Minibinder edits against a Bacteroidota polymerase nucleotidyl transferase domain-containing protein

The starting design was a helical minibinder of 73 residues, set against a polymerase nucleotidyl transferase domain-containing protein from unclassified Bacteroidota. All structures here were computed, and each gain or loss in binding reflects a prediction model's assessment of the interface, not a measurement.

Target sequence: MRIFDLIVILTLESKDKILNQIRTSVLEILPGSEIILFGSRARNDADDSSDYDLLIILNSSLHSAERLKFQALIRKKLAVQNILADIIVQSRSDIELKKNLPGHIVRSALKEGVSV

Starting design: MSEMERKLERAFEEAYEDDSPAGRDEIVRLFRSAPESEARELFHFAIEQGQYFQPEARREFAARIRAAYRRKQ

Predicted complex (target, then binder):
């Protein structure tokens, strides 16, 4: 295995590690959720200081206070791992109501996001 | 849920429909008209809902709501 091949493999493993840390951290707090990465990190035009924009989709609805609580818990768990993230938690029913609204961030997240 | 919170919720739904400054202006106007007894609760509601606007609108809207809240204090 050549040195350049090792560098490429280690770089790919580092990106996979961050995405796996995100997936593991989110699923520990919200089991069964779906995770969508959007924004500059999904477009691959972010620098190293850019936040990770995460839309987390739940099968069941949450009250506003519970939603804010989980957003804060996930953000904190990721921050301890040096992953700075903006967290938006939405139910599938919220998504269906909002996915076609031009002024709502969920539309952009679904249009340009990638599954984690 | 109070009548004012219901009015604000409806105003956010309208503002999301067309991504227009007029919809966000109406939300700020409604927040300014809210009773002082409800101001803190409605402030947190407006800040939370404003996070769902598109990025540029989000920052501007949050600033306007914070300024309006300071005037109520």
């Amino acid at each position: 295995m050549r040195i350049f091949d090792l560098i490429v493999i280690l770089t790919l493993e580092s990106k996979d590690k961050i995405l796996n840390q995100i997936r593991t951290s989110v699923l520990e707090i919200l089991p069964g959720s779906e995770i969508i990465l959007f924004g500059s990190r999904a477009r691959n035009d972010a620098d190293d200081s850019s936040d990770y924009d995460l839309l987390i989709i739940l099968n069941s609805s949450l009250h506003s206070a519970e939603r804010l609580k989980f957003q804060a818990l996930i953000r904190k768990k990721l921050a301890v791992q040096n992953i700075l993230a903006d967290i938006i938690v939405q139910s599938r029913s919220d998504i269906e109501l909002k996915k076609n609204l031009p002024g709502h961030i969920v539309r952009s997240a679904l249009k340009e996001g990638v599954s984690v | 849920m109070s009548e004012m919170e219901r009015k604000l919720e409806r105003a956010f739904e309208e503002a999301y429909e067309d991504d227009s400054p007029a919809g966000r202006d109406e939300i700020v106007r409604l927040f300014r008209s809210a009773p002082e007894s409800e101001a803190r609760e409605l402030f947190h509601f407006a800040i939370e809902q404003g996070q769902y606007f598109q990025p540029e609108a989000r920052r501007e809207f949050a600033a306007r709501i914070r300024a309006a809240y300071r005037r109520k204090q």

The binder sat mainly on the target's Leu101 to Ile105 stretch. Tyr16, in binder helix 1, lay against target Leu101 and His104 and made a backbone hydrogen bond with Gly103, which binder Asp19 also touched. In helix 3, Glu48 met target Ser64 and Leu68, while Tyr52 rested among target Ile88, Gln90, His104 and Ile105. Binder Gln54 hydrogen-bonded to the target loop, and Pro55 leaned on target Ile105. Each trial was made on the working design, the best one up to that point, and compared with it.

Trial 1. Changing Phe53 to Tyr and Gln54 to Asn was predicted to impair binding. In this binder loop, Phe53 had only grazed target Gly103 and Ile105, whereas Gln54 had hydrogen-bonded to Ser108 and the backbone of Pro102 and His104. The variant could not be placed reliably. The shorter Asn may have fallen short of those partners, but the added hydroxyl at 53 could also have been responsible.

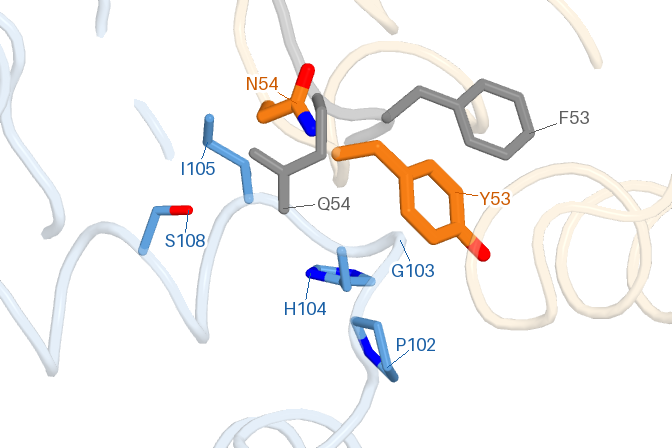
Phe53 to Tyr and Gln54 to Asn, overlaid on the earlier pose by target Pro102 to Ile105 and Ser108, with old side chains gray, new ones orange and target residues blue. In every panel, a dashed line is a polar contact in that particular model; the text goes by what most predictions agree on, which may be fewer bonds.

Trial 2. Asp19 to Ser with Gln54 to Phe came out about level in the prediction, and neither edit was kept. Ser19 barely reached target Gly103. Phe54 gave up the glutamine's hydrogen bonds and lay against target Gly103 and Ile105, which binder Pro55 no longer touched. Binder Tyr16, Glu17 and His44 picked up contacts with target Gly103, Leu101 and Ala65 respectively, so new packing may have offset the lost bonds.

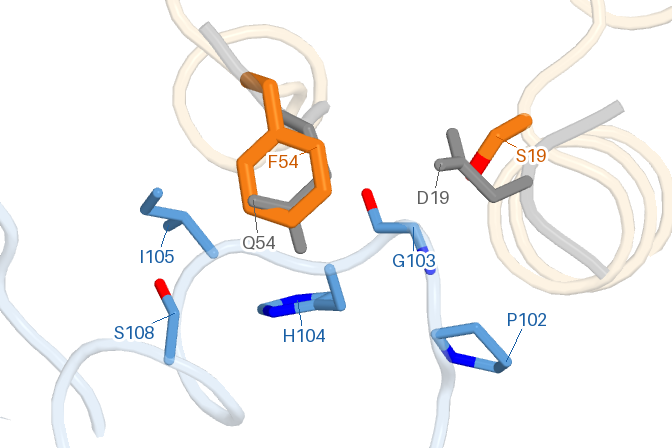
Asp19 to Ser and Gln54 to Phe, with target Gly103, Ile105 and Ser108.

Trial 3. With Phe53 to Tyr and Gln54 to Lys, the binder was less likely to bind, by the model. Again no dependable pose emerged. Lysine's charged tip may have been a poor substitute for the amide that bonded to the target loop, but Tyr53 was shared with trial 1 and could account for both losses.

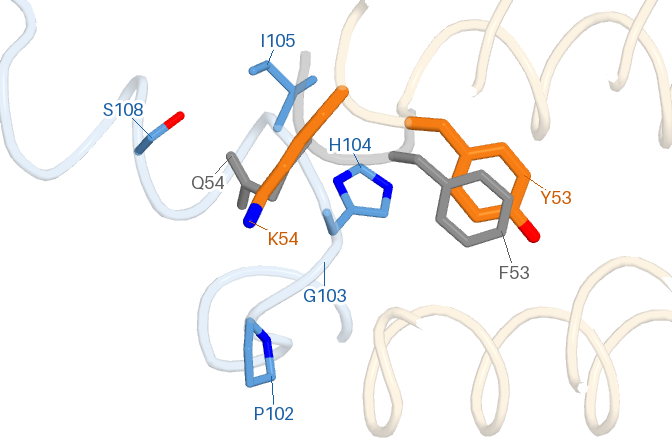
Phe53 to Tyr and Gln54 to Lys, beside target Pro102 to Ile105 and Ser108.

Trial 4. Tyr16 to Phe and Glu17 to Arg, both in helix 1, gave a predicted gain and entered the working design. Phe16 kept the backbone bond to target Gly103 and the contact with His104, but no longer lay against Leu101. Arg17, like the glutamate before it, only brushed target Leu101 and Pro102. These contacts did not explain the gain or assign it to either edit.

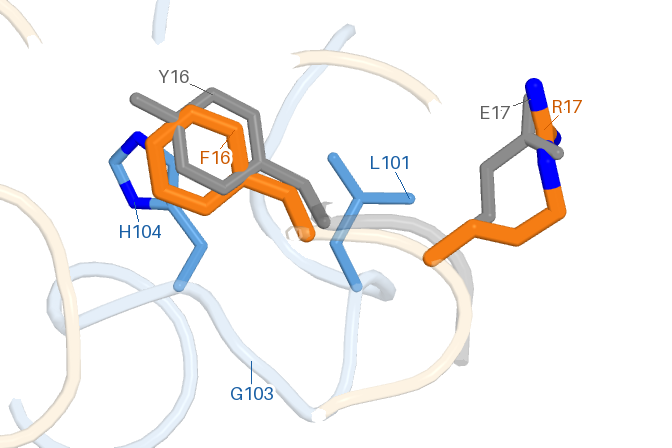
Tyr16 to Phe and Glu17 to Arg, near target Leu101, Gly103 and His104.

Trial 5. Shortening Glu48 to Asp made no real difference to predicted binding, so Glu48 stayed. In the working design this helix 3 residue now formed a salt bridge with target Arg67 and rested on Leu68. Aspartate did both, suggesting that the charge mattered more here than the length.

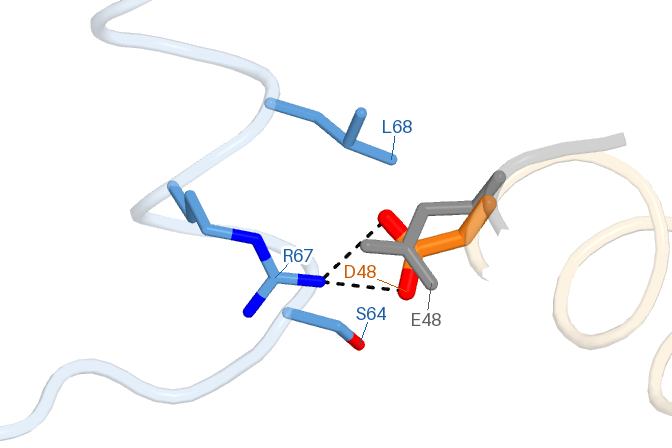
Glu48 to Asp, with target Ser64, Arg67 and Leu68.

Trial 6. Tyr52 to Phe came out behind in the prediction. The ring still sat among target Ile88, Gln90, His104 and Ile105, and the backbone bond to Ile105 survived. Without the hydroxyl, however, the hydrogen bond to Gln90 was gone. This site appeared to favor a side chain with a polar tip.

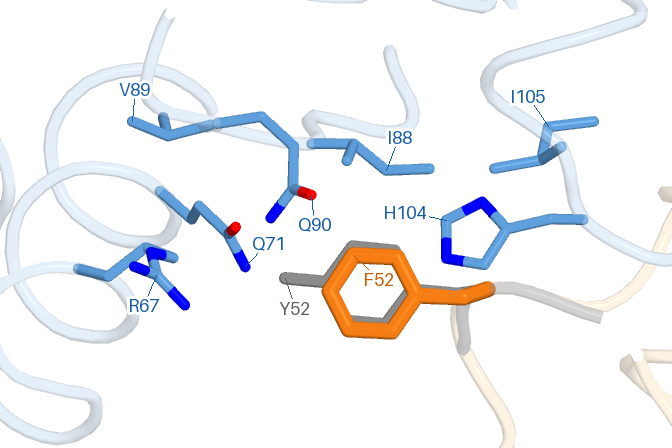
Tyr52 to Phe, among target Ile88, Gln90, His104 and Ile105.

Trial 7. The Gln54 to Pro variant was predicted to bind worse. Proline touched target Gly103 but made none of the hydrogen bonds to Pro102, His104 or Ser108. Phe54 had also lacked them, so the difference may have been that proline offered less packing in exchange and constrained the binder's loop.

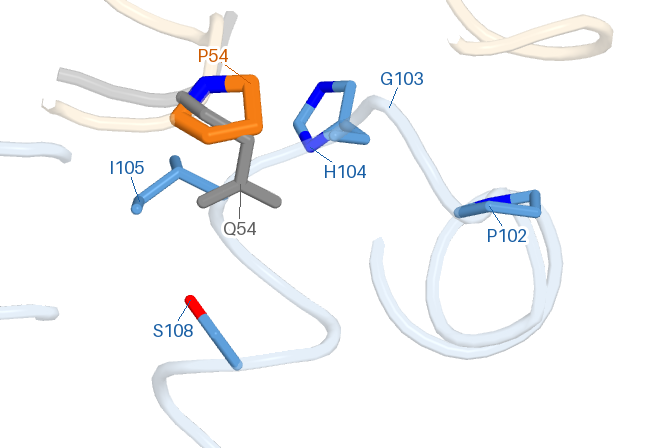
Gln54 to Pro, against target Pro102 to Ile105 and Ser108.

Trial 8. Asp19 to Leu brought a large predicted loss. Asp19, in the loop after helix 1, had been lying against target Pro102 and Gly103, and with leucine the model found no convincing arrangement of the two proteins. Since serine had been tolerated in trial 2, a small polar residue may have suited this turn better than a bulkier, hydrophobic one.

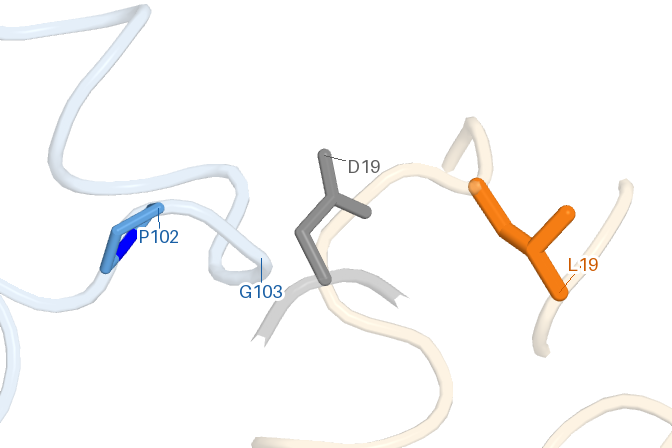
Asp19 to Leu, overlaid on the earlier pose by target Pro102 and Gly103.

Trial 9. Gln54 to Glu together with Arg58 to Met left the binder far less likely to bind, by the model. Arg58, in helix 4, had formed a salt bridge with target Asp86, which methionine cannot do. Glutamate, for its part, cannot donate hydrogen bonds to backbone carbonyls as glutamine can. The pose became uncertain, and either edit could have contributed.

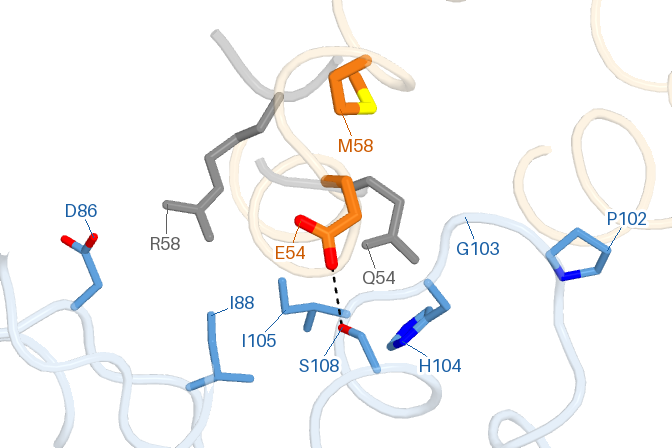
Gln54 to Glu and Arg58 to Met, with target Asp86, Pro102 to Ile105 and Ser108.

Trial 10. Replacing Phe16 with Asp was predicted to impair binding severely. The ring had covered target His104 while the backbone bonded to Gly103, and the variant had no reliable pose. A short, charged side chain probably could not supply the nonpolar surface that both Tyr and Phe had offered.

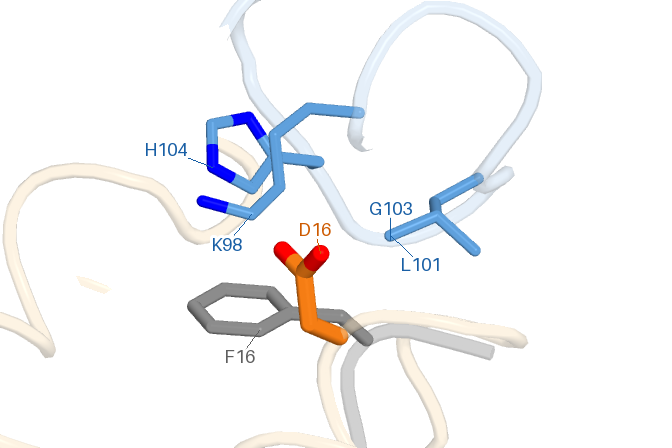
Phe16 to Asp, overlaid on the earlier pose near target Leu101, Gly103 and His104.

Trial 11. Trimming Gln51 to Ala left predicted binding essentially unchanged and was not carried forward. This helix 3 residue lost its hydrogen bond to target Gln71 and made no lasting contact, while binder Tyr52 stopped packing against target Ile105. The Gln71 bond apparently contributed little.

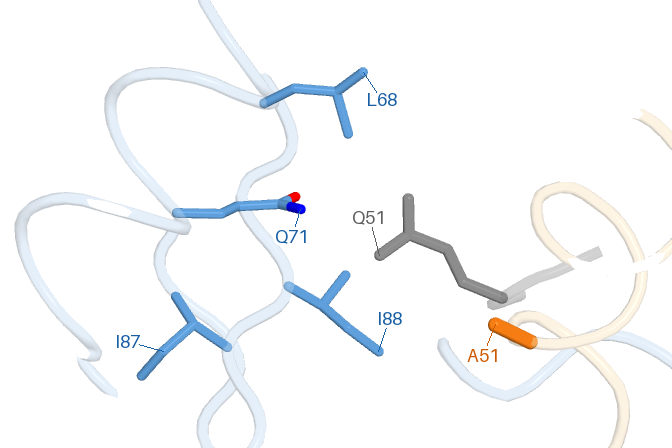
Gln51 to Ala, near target Leu68, Gln71, Ile87 and Ile88.

Trial 12. Tyr52 to Glu came out far ahead in the prediction and became the working design. Glutamate gave up the ring's packing on target Ile88, Gln90 and Ile105 but formed salt bridges with Arg67 and Lys98. It also hydrogen-bonded to Gln90 and His104 and kept the backbone bond to Ile105. Elsewhere, binder Glu9 bonded to target Ser64, Phe45 met Leu68, and Glu48 paired with Arg75. A carboxylate seemed to satisfy the nearby positive charges as a ring could not.

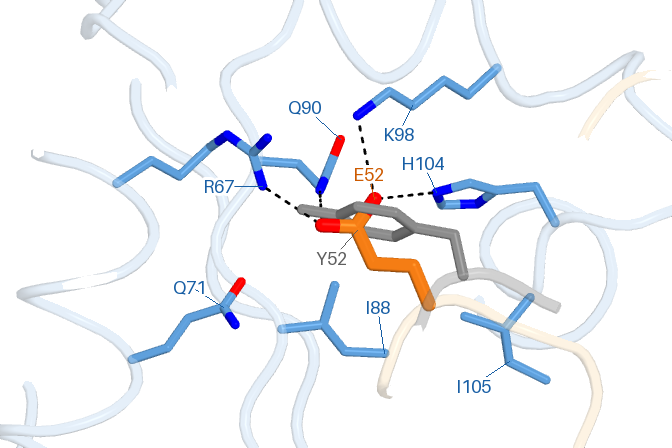
Tyr52 to Glu, among target Arg67, Gln90, Lys98, His104 and Ile105.

Trial 13. Gln49 to Glu, combined with returning Glu52 to Tyr, produced a large predicted loss. Gln49 had skimmed target Arg67 and Leu68, and Glu49 held no steady contact. Tyr52 resumed its old packing without the salt bridges, and the contacts just gained by binder Glu9, Phe45 and Glu48 disappeared. This mirrored trial 12, pointing to the reversion as the likely cause. An acid at 49 did not stand in for one at 52.

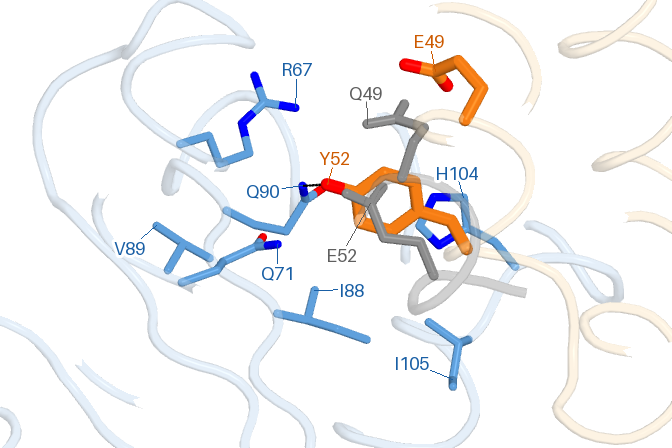
Gln49 to Glu and Glu52 to Tyr, with target Arg67, Ile88, Gln90 and His104.

Trial 14. Glu48 to Gln made the binder less likely to bind, by the model. The neutral amide stayed on target Leu68 but lost the salt bridge to Arg75 and the contacts with Gln71 and Ala72. Binder Glu9, Phe45 and Glu52 also lost their links to target Ser64, Leu68 and Arg67 respectively. Alongside the tolerated aspartate of trial 5, this suggested that a negative charge at 48 helped seat helix 3.

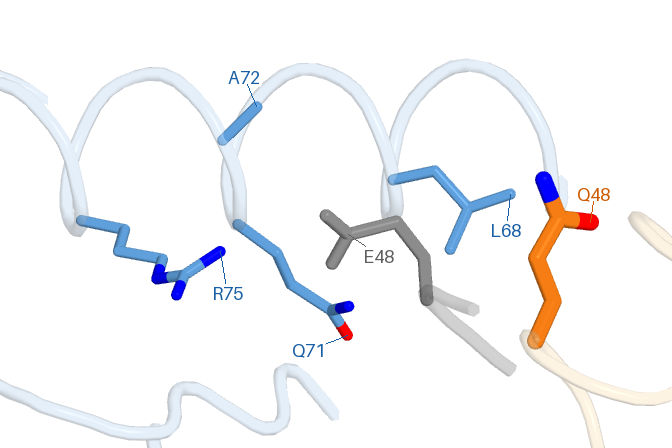
Glu48 to Gln, beside target Leu68, Gln71, Ala72 and Arg75.

Trial 15. Gln49 to Arg yielded neither a predicted gain nor a loss, and the working design stood. Arginine packed against target Leu68 but brought its positive charge close to Arg67 and Lys98. The hydrogen bonds from binder Glu9 to target Ser64 and from Glu52 to target Gln90 dropped out. The extra packing may have balanced these costs.

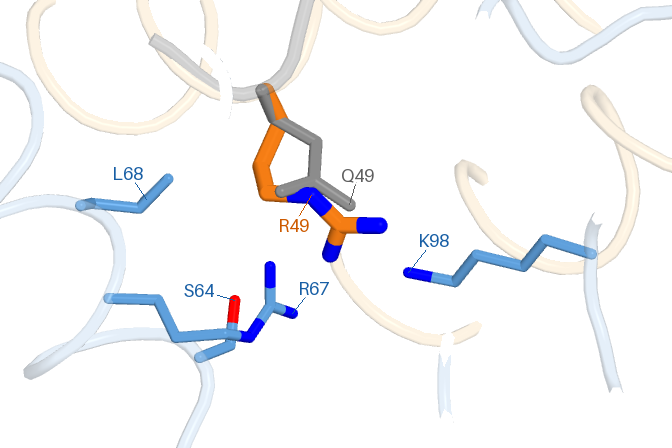
Gln49 to Arg, near target Arg67, Leu68 and Lys98.

Trial 16. A variant carrying Phe16 to Val and Gln54 to Glu was predicted to bind worse. Val16 kept the backbone bond to target Gly103 and touched both Gly103 and His104. Glu54 lay on target Ile105 and bonded to Ser108, but lost the bonds to the Pro102 and His104 backbone. That loss was a plausible cause, although the smaller side chain at 16 could not be excluded.

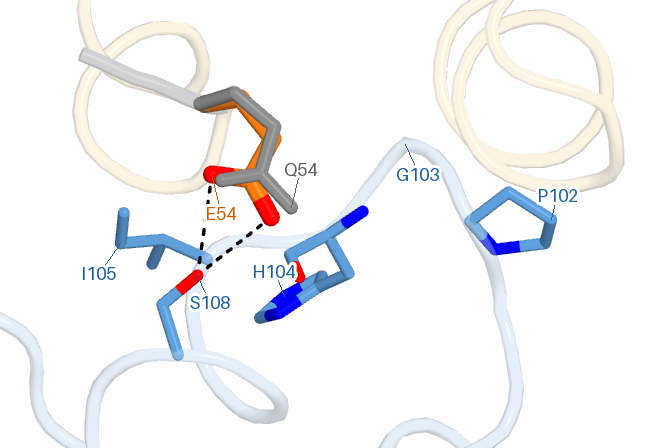
Gln54 to Glu, with target Pro102, His104, Ile105 and Ser108.

Trial 17. Glu9 to Asp was predicted to improve binding and was kept. Both versions of this helix 1 residue hydrogen-bonded to target Ser64, and binder Met1 now rested on target Ala65. The shorter side chain may have let the start of the binder settle closer, though the contacts offered only a thin explanation.

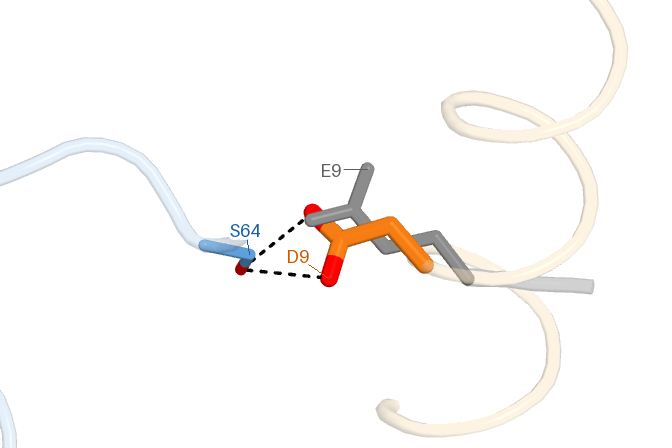
Glu9 to Asp, facing target Ser64.

Trial 18. Gln49 to Arg with Gln51 to Leu came out ahead in the prediction, and both were kept. Arg49 lay on target Leu68, as Gln49 now had, and again approached Arg67 and Lys98. Leu51 packed against target Asp86, where glutamine had made only glancing contacts. Binder Glu13 formed a salt bridge with target Lys98, while Glu52 lost its bonds to Lys98 and Gln90. Arg49 alone had been neutral, hinting at a role for Leu51, but that test preceded Asp9 and leucine was never tried alone.

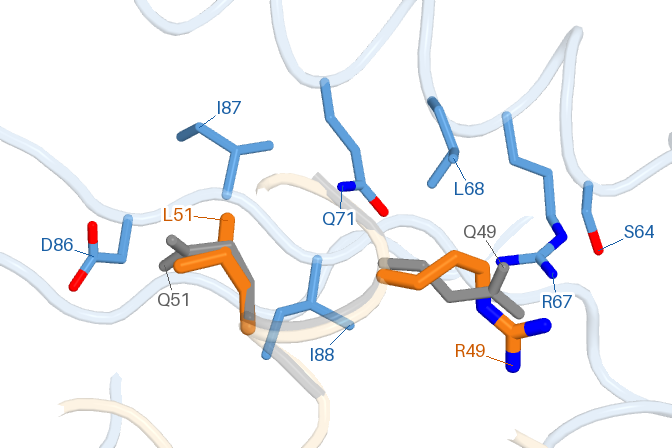
Gln49 to Arg and Gln51 to Leu, with target Arg67, Leu68 and Asp86.

The design from trial 18 was the best overall. It had a confidently modelled interface and was predicted to bind far better than the starting design, from which it differed by Asp9, Phe16, Arg17, Arg49, Leu51 and Glu52.

Final design: MSEMERKLDRAFEEAFRDDSPAGRDEIVRLFRSAPESEARELFHFAIERGLEFQPEARREFAARIRAAYRRKQ

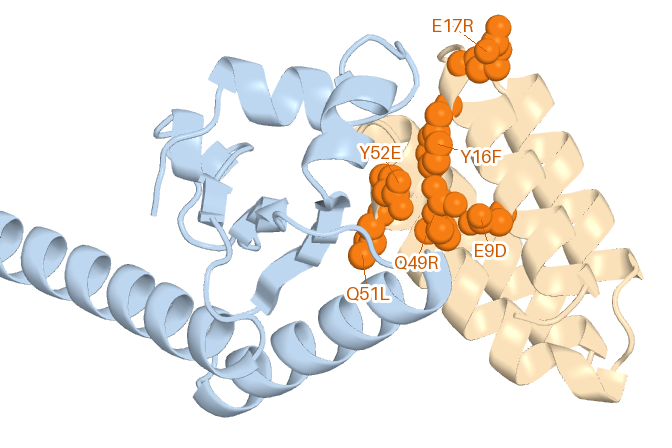
The final complex, with the target pale blue, the binder pale orange and the side chains that differ from the start as orange spheres.

Against this target, the predictions favored acidic side chains facing the basic patch of Arg67, Arg75 and Lys98. Glu at binder position 52 gave the clearest gain, and position 48 did best with a negative charge. In the final model, binder Glu13 paired with target Lys98, and Arg58 with the acidic target residues Asp53 and Asp86, though neither position was tested alone. Asp was preferred to Glu at 9, opposite target Ser64.

Along the target's Pro102 to Ile105 stretch, the model favored backbone hydrogen bonds from binder positions 16 and 52, an aromatic ring at 16 over target His104, and a small polar residue at 19. Nothing tried at 54 beat glutamine, whose amide bonded to the target backbone. Positions 49 and 51 were more permissive, with Arg and Leu favored as a pair.

The predictions argued against a ring at 52, a neutral amide at 48, Asp at 16, Leu at 19 and Pro at 54. Tyr at 53, Asn, Lys or Glu at 54, Val at 16, Glu at 49 and Met at 58 appeared only in paired edits that came out behind, so the case for avoiding each was less certain.